Engineer: The target is phosphoglycerate mutase from Betaproteobacteria: MQIFLIRHPRPLIAAGVCYGRLDVAGEDPRGAAERLRPLLPAGIPVVSSPLQRAQRLAEALHPAPQIDARLAEIDFGEWEGRPWTEIDRSLLDAWAADLLDFTPPGGESVASLQARAVECAAALRGDAVALITHGGVMRALLGHWLQLPVDEWSALKFEFASVTLIELTAGRATLRYANR

The starting nanobody, numbered sequentially along its chain, is: EVQLVESGGGLVQPGGSLRLSCAASGRTFSNYNMAWFRQAPGQEREFVAGISPSGGITLYADSVRGRFTNSRDNSKNTLYLQMNSLRAEDTAVYYCAAAYKSRSIGDEGPRAFDYWGQGTLVTVSS

Here is the predicted structure of the unmutated complex.
Amino acid sequence: MQIFLIRHPRPLIAAGVCYGRLDVAGEDPRGAAERLRPLLPAGIPVVSSPLQRAQRLAEALHPAPQIDARLAEIDFGEWEGRPWTEIDRSLLDAWAADLLDFTPPGGESVASLQARAVECAAALRGDAVALITHGGVMRALLGHWLQLPVDEWSALKFEFASVTLIELTAGRATLRYANR
Amino acid sequence: EVQLVESGGGLVQPGGSLRLSCAASGRTFSNYNMAWFRQAPGQEREFVAGISPSGGITLYADSVRGRFTNSRDNSKNTLYLQMNSLRAEDTAVYYCAAAYKSRSIGDEGPRAFDYWGQGTLVTVSS
Repeated sequence: MQIFLIRHPRPLIAAGVCYGRLDVAGEDPRGAAERLRPLLPAGIPVVSSPLQRAQRLAEALHPAPQIDARLAEIDFGEWEGRPWTEIDRSLLDAWAADLLDFTPPGGESVASLQARAVECAAALRGDAVALITHGGVMRALLGHWLQLPVDEWSALKFEFASVTLIELTAGRATLRYANR
Repeated sequence: EVQLVESGGGLVQPGGSLRLSCAASGRTFSNYNMAWFRQAPGQEREFVAGISPSGGITLYADSVRGRFTNSRDNSKNTLYLQMNSLRAEDTAVYYCAAAYKSRSIGDEGPRAFDYWGQGTLVTVSS
């Protein structure tokens, strides 16, 4: 199965502000959809995060995308909408010491994000699918499929409105390309 | 608190090679995820290559895959970019960037790096 991981367009929020589950609008998806469409198989099924920055791109790519809440970005809880510079450094260090299980106050852990994203992916059927989602979800899925230690996930960077292709065959995962 | 200094840029003919270095100082290098970006005149800064804190995982932009090799030596606090088979379109200012590993797991932009170098110019011309 070919999985086309697509990150939403640039969010309309100030640089350096923490957002995850916060339903921030994205830039107009039409230019991104036009650029991405030739990179995708014709008629490819689309599954999207319910967050508007992802869903608007999905709707520009497909007349009836499936919406799955398990593809929503991590819930940062009380950190949502605050500048990263205002978040207590000791909490960020606690997170670095326990990347999977640390939970932002009122939010969710990276382990919880990964569990729901993997559950969503395990239900996918067919030869190819496009997932319209977020940077954190894409890292958690690639970390799972490529069997990467969580300390290494931070290197997985994805441009806004980019596509990254991973192939899943016979219990093996192959990263074909990133950031197109 | 982290200082990044790129070196190794210069003028090279098409098909040639250059090795860029990025020296890091001020903090523990192994806690940072590192990347190379580039910016051609009139263009937005674009991702070239990323490398994990241990060096175990590398990602490349499609335009450089197979020609560029990103590596790091944590004992020397140095990031490297070996650039082979250079083309005219590789002409740009190349930047080194560092991001702290915990913050980098969240849904941040690909340019959400905490520290940036000043850049080194690579010119590919006959």

Analyst: All structures and outcomes here come from computer prediction, and none from experiment.

Engineer: What does R111Y do, in the binder's CDR3 loop?

Analyst: It ranks better and becomes the current lead. Binder R111 lies near target R10, another positive charge, while the tyrosine only grazes target E159. The gain probably comes from relieving repulsion, since the ring adds so little contact.

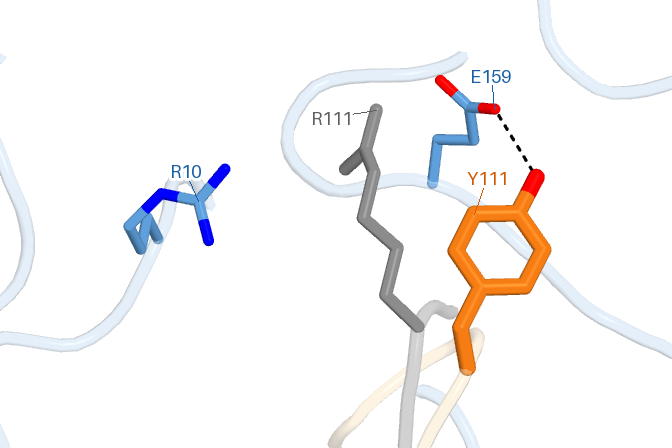
R111Y beside target R10 and E159, with the old side chain gray, the new one orange and target residues blue. In every panel, a dashed line is a polar contact in that particular model; the text counts only contacts that most of the models share.

Engineer: With Y111 in place, what about E108Y in the same loop?

Analyst: Predicted affinity is lower, so E108 stays. Both residues hydrogen bond to target R7 through their backbone. The tyrosine adds a hydrogen bond to target K157 but gives up the glutamate's contact with target Y19. Losing a negative charge near the target's basic residues may also count against it.

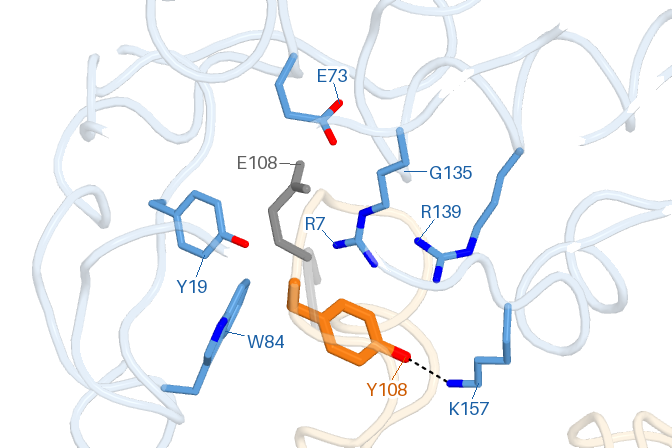
E108Y with target residues including R7, Y19 and K157.

Engineer: How does N31Y fare, in CDR1?

Analyst: The modelled interface improves, and Y31 joins the current lead. The asparagine has no stable contact, whereas the tyrosine rests against target D93, A96 and A97. Small alanine side chains leave a helix face open, which plausibly suits a broad ring. Binder D107 also gains bonds to target R7, H8 and Y19, so part of the benefit may be indirect.

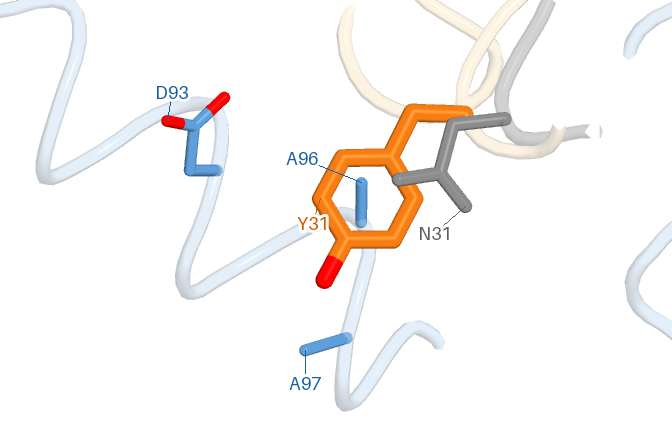
N31Y with target D93, A96 and A97.

Engineer: Back in CDR3, what happens with Y111Q?

Analyst: It ranks about the same, and the current lead keeps Y111. The glutamine hydrogen bonds to target K157, while other contacts along the loop come and go. That fits the idea that removing the arginine matters more here than having an aromatic ring.

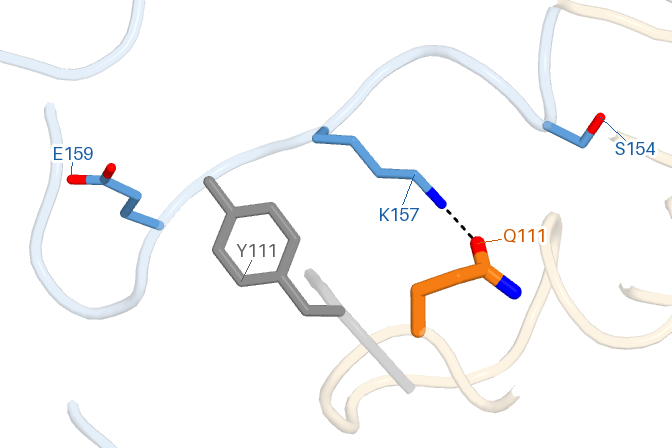
Y111Q with target S154, K157 and E159.

Engineer: And Y31S, which puts a small polar residue in CDR1?

Analyst: It is a far poorer predicted binder, so Y31 remains. Serine merely brushes target A96, where tyrosine covers D93, A96 and A97. Both carry a hydroxyl, which suggests that the ring's reach and surface are what this position needs.

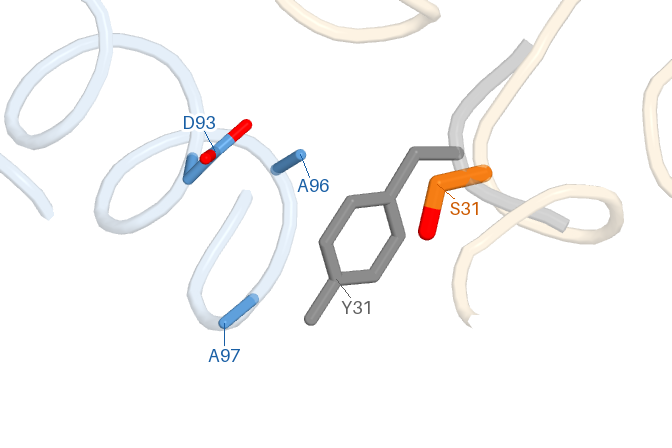
Y31S with target D93, A96 and A97.

Engineer: What comes of the paired CDR3 mutation Y100S/K101H?

Analyst: It ranks far worse and is dropped. Binder Y100 lies against target R89, L92 and D93 and hydrogen bonds to D93, but serine holds no lasting contact. At 101, histidine still touches target L99 but loses the lysine's contact with A96 and its salt bridge to D151, as one might expect of a shorter, mostly neutral side chain. The binder also shifts on the target. This trial cannot divide the blame between the mutations.

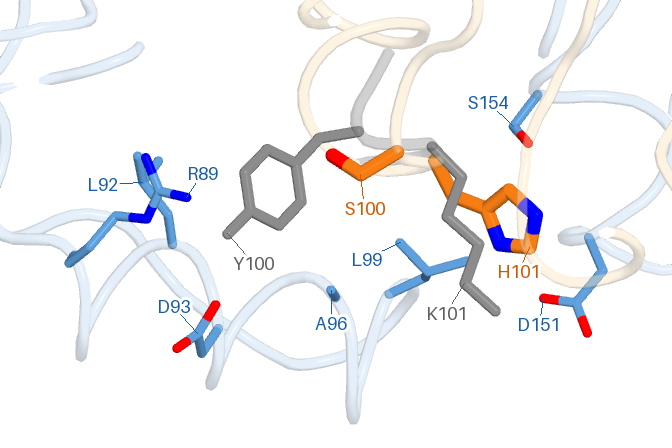
Y100S/K101H with target residues including R89, D93, L99 and D151.

Engineer: What does S104D do, further along CDR3?

Analyst: The design is much less likely to bind, by the model, and S104 stays. The contacts don't explain this: aspartate keeps the backbone hydrogen bond to target R139 and the contact with S154, and even adds a salt bridge to target K157. There may be a cost to fitting a larger, charged group here and stripping away its water.

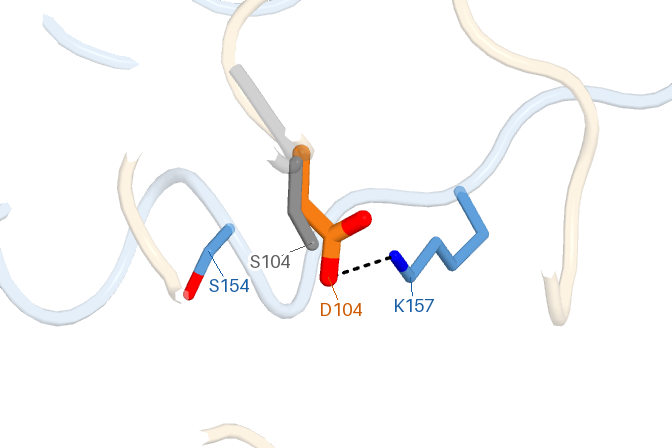
S104D with target S154 and K157.

Engineer: Turning to CDR2, how about S54A?

Analyst: Predicted affinity is higher, and A54 is carried forward. The serine's hydrogen bond to target E152 gives way to one from the alanine's backbone, and binder G56 gains a backbone bond to the same glutamate. Removing the hydroxyl may let the loop's main chain settle around that acid.

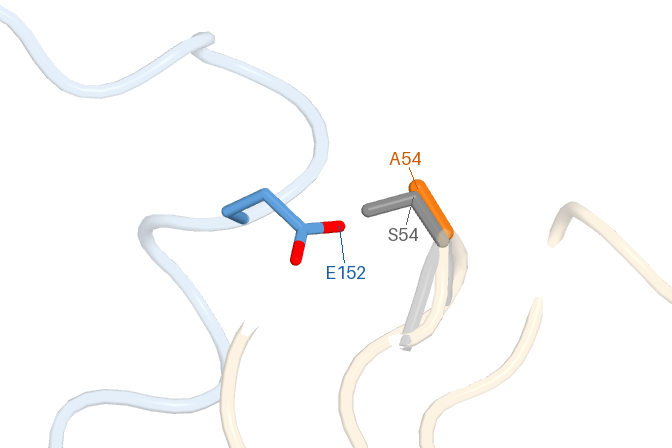
S54A with target E152.

Engineer: What about Y31K/S102L, spanning CDR1 and CDR3?

Analyst: It ranks far worse, and neither mutation is kept. The model cannot place this binder reliably, so there are no new contacts to read. In the current lead, Y31 covers target D93, A96 and A97, while S102 sits against target W95 and A96 and hydrogen bonds to the backbone of L92. Either mutation could disturb the hold on that helix.

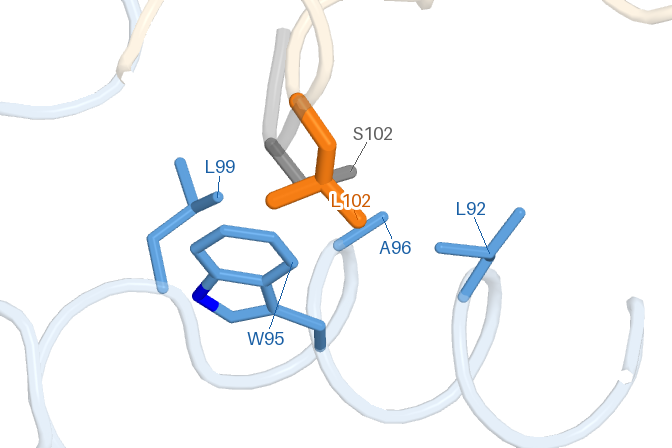
S102L with target L92, W95, A96 and L99.

Engineer: How does S52K turn out, in CDR2?

Analyst: The modelled interface deteriorates sharply, so S52 is retained. The serine hydrogen bonds to target E152. Lysine could in principle pair with that acid, but it lies against target A155 instead. Binder N33, P53 and A54 also lose their respective contacts with target S154, D151 and E152, suggesting that the long side chain pushes its neighbours out of position.

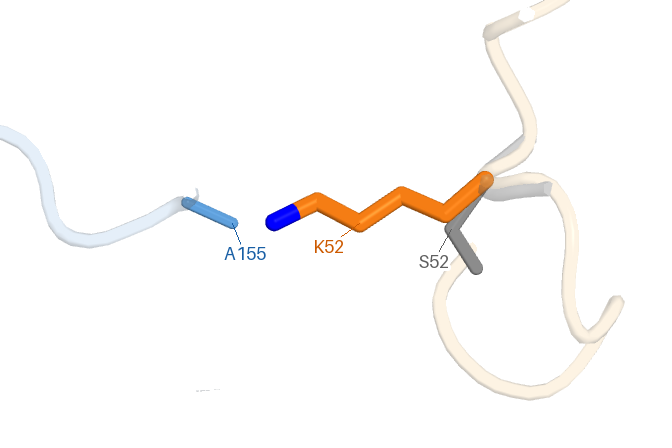
S52K with target A155, the old binder laid onto the new pose.

Engineer: And I105Y in CDR3?

Analyst: That is a poorer predicted binder, and I105 stays. Isoleucine touches target L99, V110 and S154, and its backbone hydrogen bonds to target R139. Tyrosine keeps L99 and V110 and reaches target W95 and W153, but loses the S154 contact and the R139 bond. The bulkier ring may fit this hydrophobic patch only by displacing the backbone.

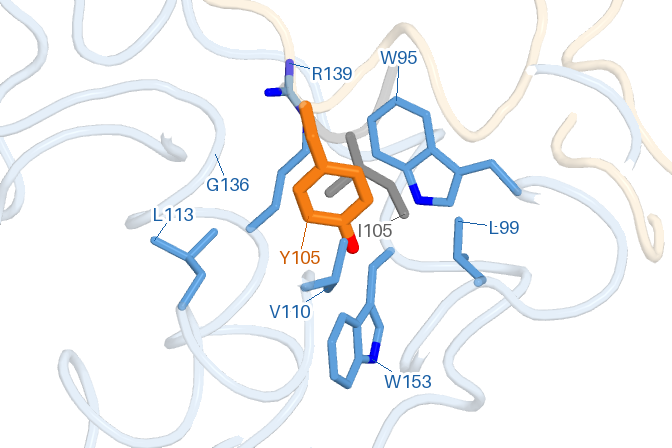
I105Y with target residues including W95, L99, V110, R139 and W153.

Engineer: What does A54R/S104G do, across CDR2 and CDR3?

Analyst: It is more likely to bind, by the model, and both mutations enter the current lead. R54 keeps the backbone bond to target E152, lies along P149, D151 and E152, and forms a salt bridge with D151, a natural match for this acidic stretch. G104, like the serine it replaces, only skims target R139 and S154. Binder K101 also gains a backbone bond to S154. The arginine has the more visible role, but neither mutation is tested alone, so the credit stays with the pair.

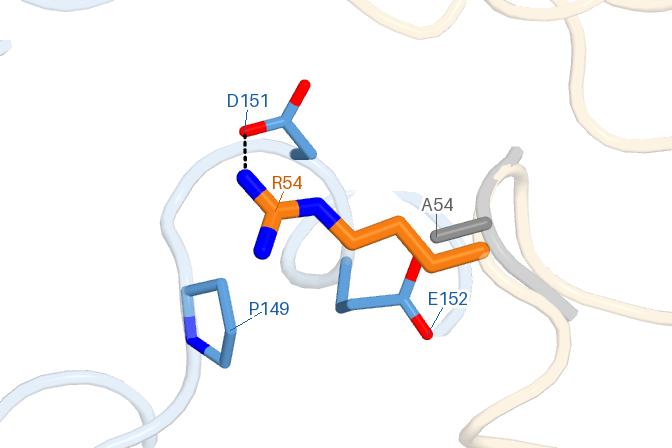
A54R with target P149, D151 and E152.

Engineer: How does S102V/Y111R fare, both in CDR3?

Analyst: Predicted affinity is far lower, and the current lead stands. Valine still touches target W95 and A96, but has no hydroxyl for the bond to the backbone of L92. Binder Y31 and Y100 also stop resting against target D93. Neither tyrosine nor arginine at 111 makes a lasting contact here, which points toward the valine without proving it responsible.

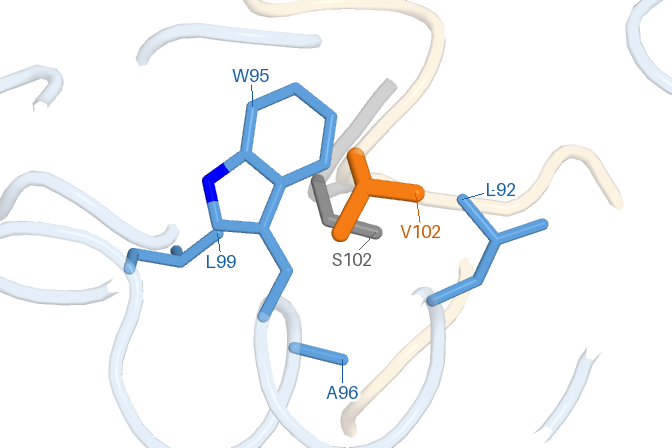
S102V, from S102V/Y111R, with target L92, W95, A96 and L99.

Engineer: Then what does S102V do alone?

Analyst: It also ranks far worse, so the valine is enough to cause a large drop, and S102 is kept. The bond to target L92 is again missing, binder Y31 loses target D93, and binder I105 loses its backbone bond to target R139. The serine seems to pin the loop to the helix in a way that a branched, nonpolar residue cannot.

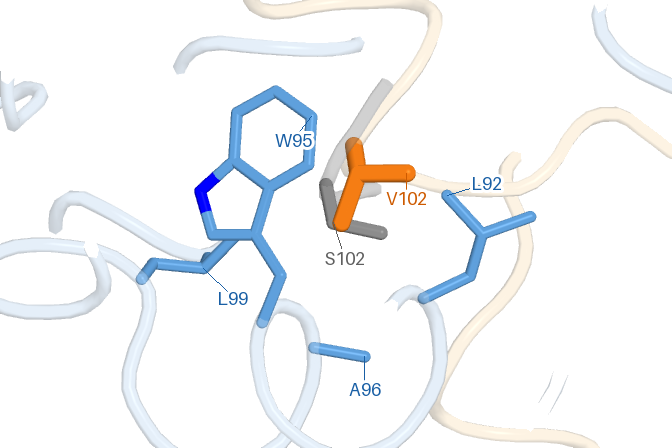
S102V with target L92, W95, A96 and L99.

Engineer: What about D107I, also in CDR3?

Analyst: The modelled interface deteriorates, and D107 stays. The aspartate forms salt bridges with target R7 and R53 and hydrogen bonds to H8, H134 and the backbone of G135. That polar, basic pocket appears to suit a carboxylate despite target E73 nearby. Isoleucine loses these interactions and touches target A155 instead, as the binder moves to a different pose.

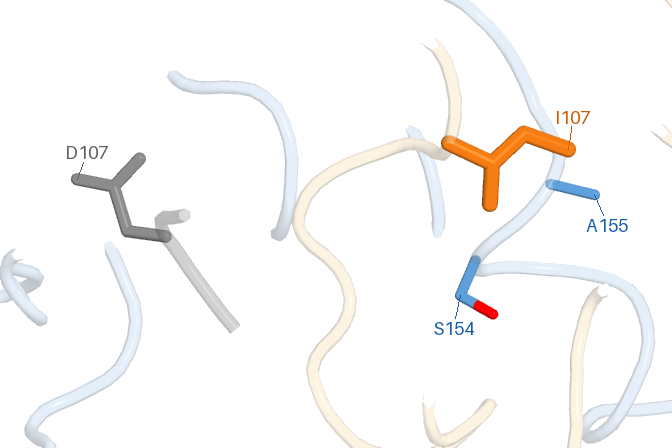
D107I with target S154 and A155, the old binder laid onto the new pose.

Engineer: Which design is best overall?

Analyst: The one carrying N31Y/S54R/S104G/R111Y. It ranks far better than the start, and its interface is predicted with confidence. Its sequence is: EVQLVESGGGLVQPGGSLRLSCAASGRTFSYYNMAWFRQAPGQEREFVAGISPRGGITLYADSVRGRFTNSRDNSKNTLYLQMNSLRAEDTAVYYCAAAYKSRGIGDEGPYAFDYWGQGTLVTVSS

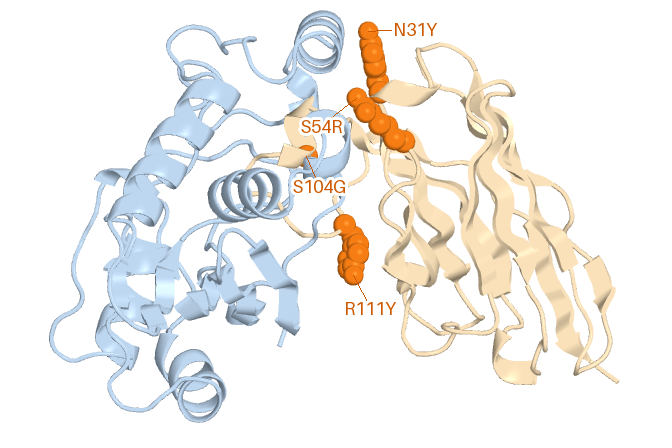
The whole final complex, with the target pale blue, the binder pale orange and side chains that differ from the start as orange spheres.

Engineer: So what does this target want from a binder?

Analyst: Along the target helix from R89 to A97, the predictions favor an aromatic ring at binder position 31 and a small hydrogen bond donor at 102. They also favor keeping Y100 and K101, though those are tested only together.

Around target D151 and E152, they favor a small polar residue at binder 52 and a CDR2 backbone free to hydrogen bond. Arginine at 54 does well when paired with glycine at 104. Elsewhere in CDR3, they favor isoleucine at 105 beside target V110, and acids at 107 and 108, with D107 in the pocket formed by target R7, H8, R53 and H134. A neutral residue at binder 111 is preferred to arginine, with tyrosine and glutamine about equal.

They disfavor serine at binder 31, lysine at 52, valine at 102, aspartate at 104, tyrosine at 105 or 108, and isoleucine at 107. Added charge or bulk seems to pay only where there is room for it and the existing hydrogen bonds survive.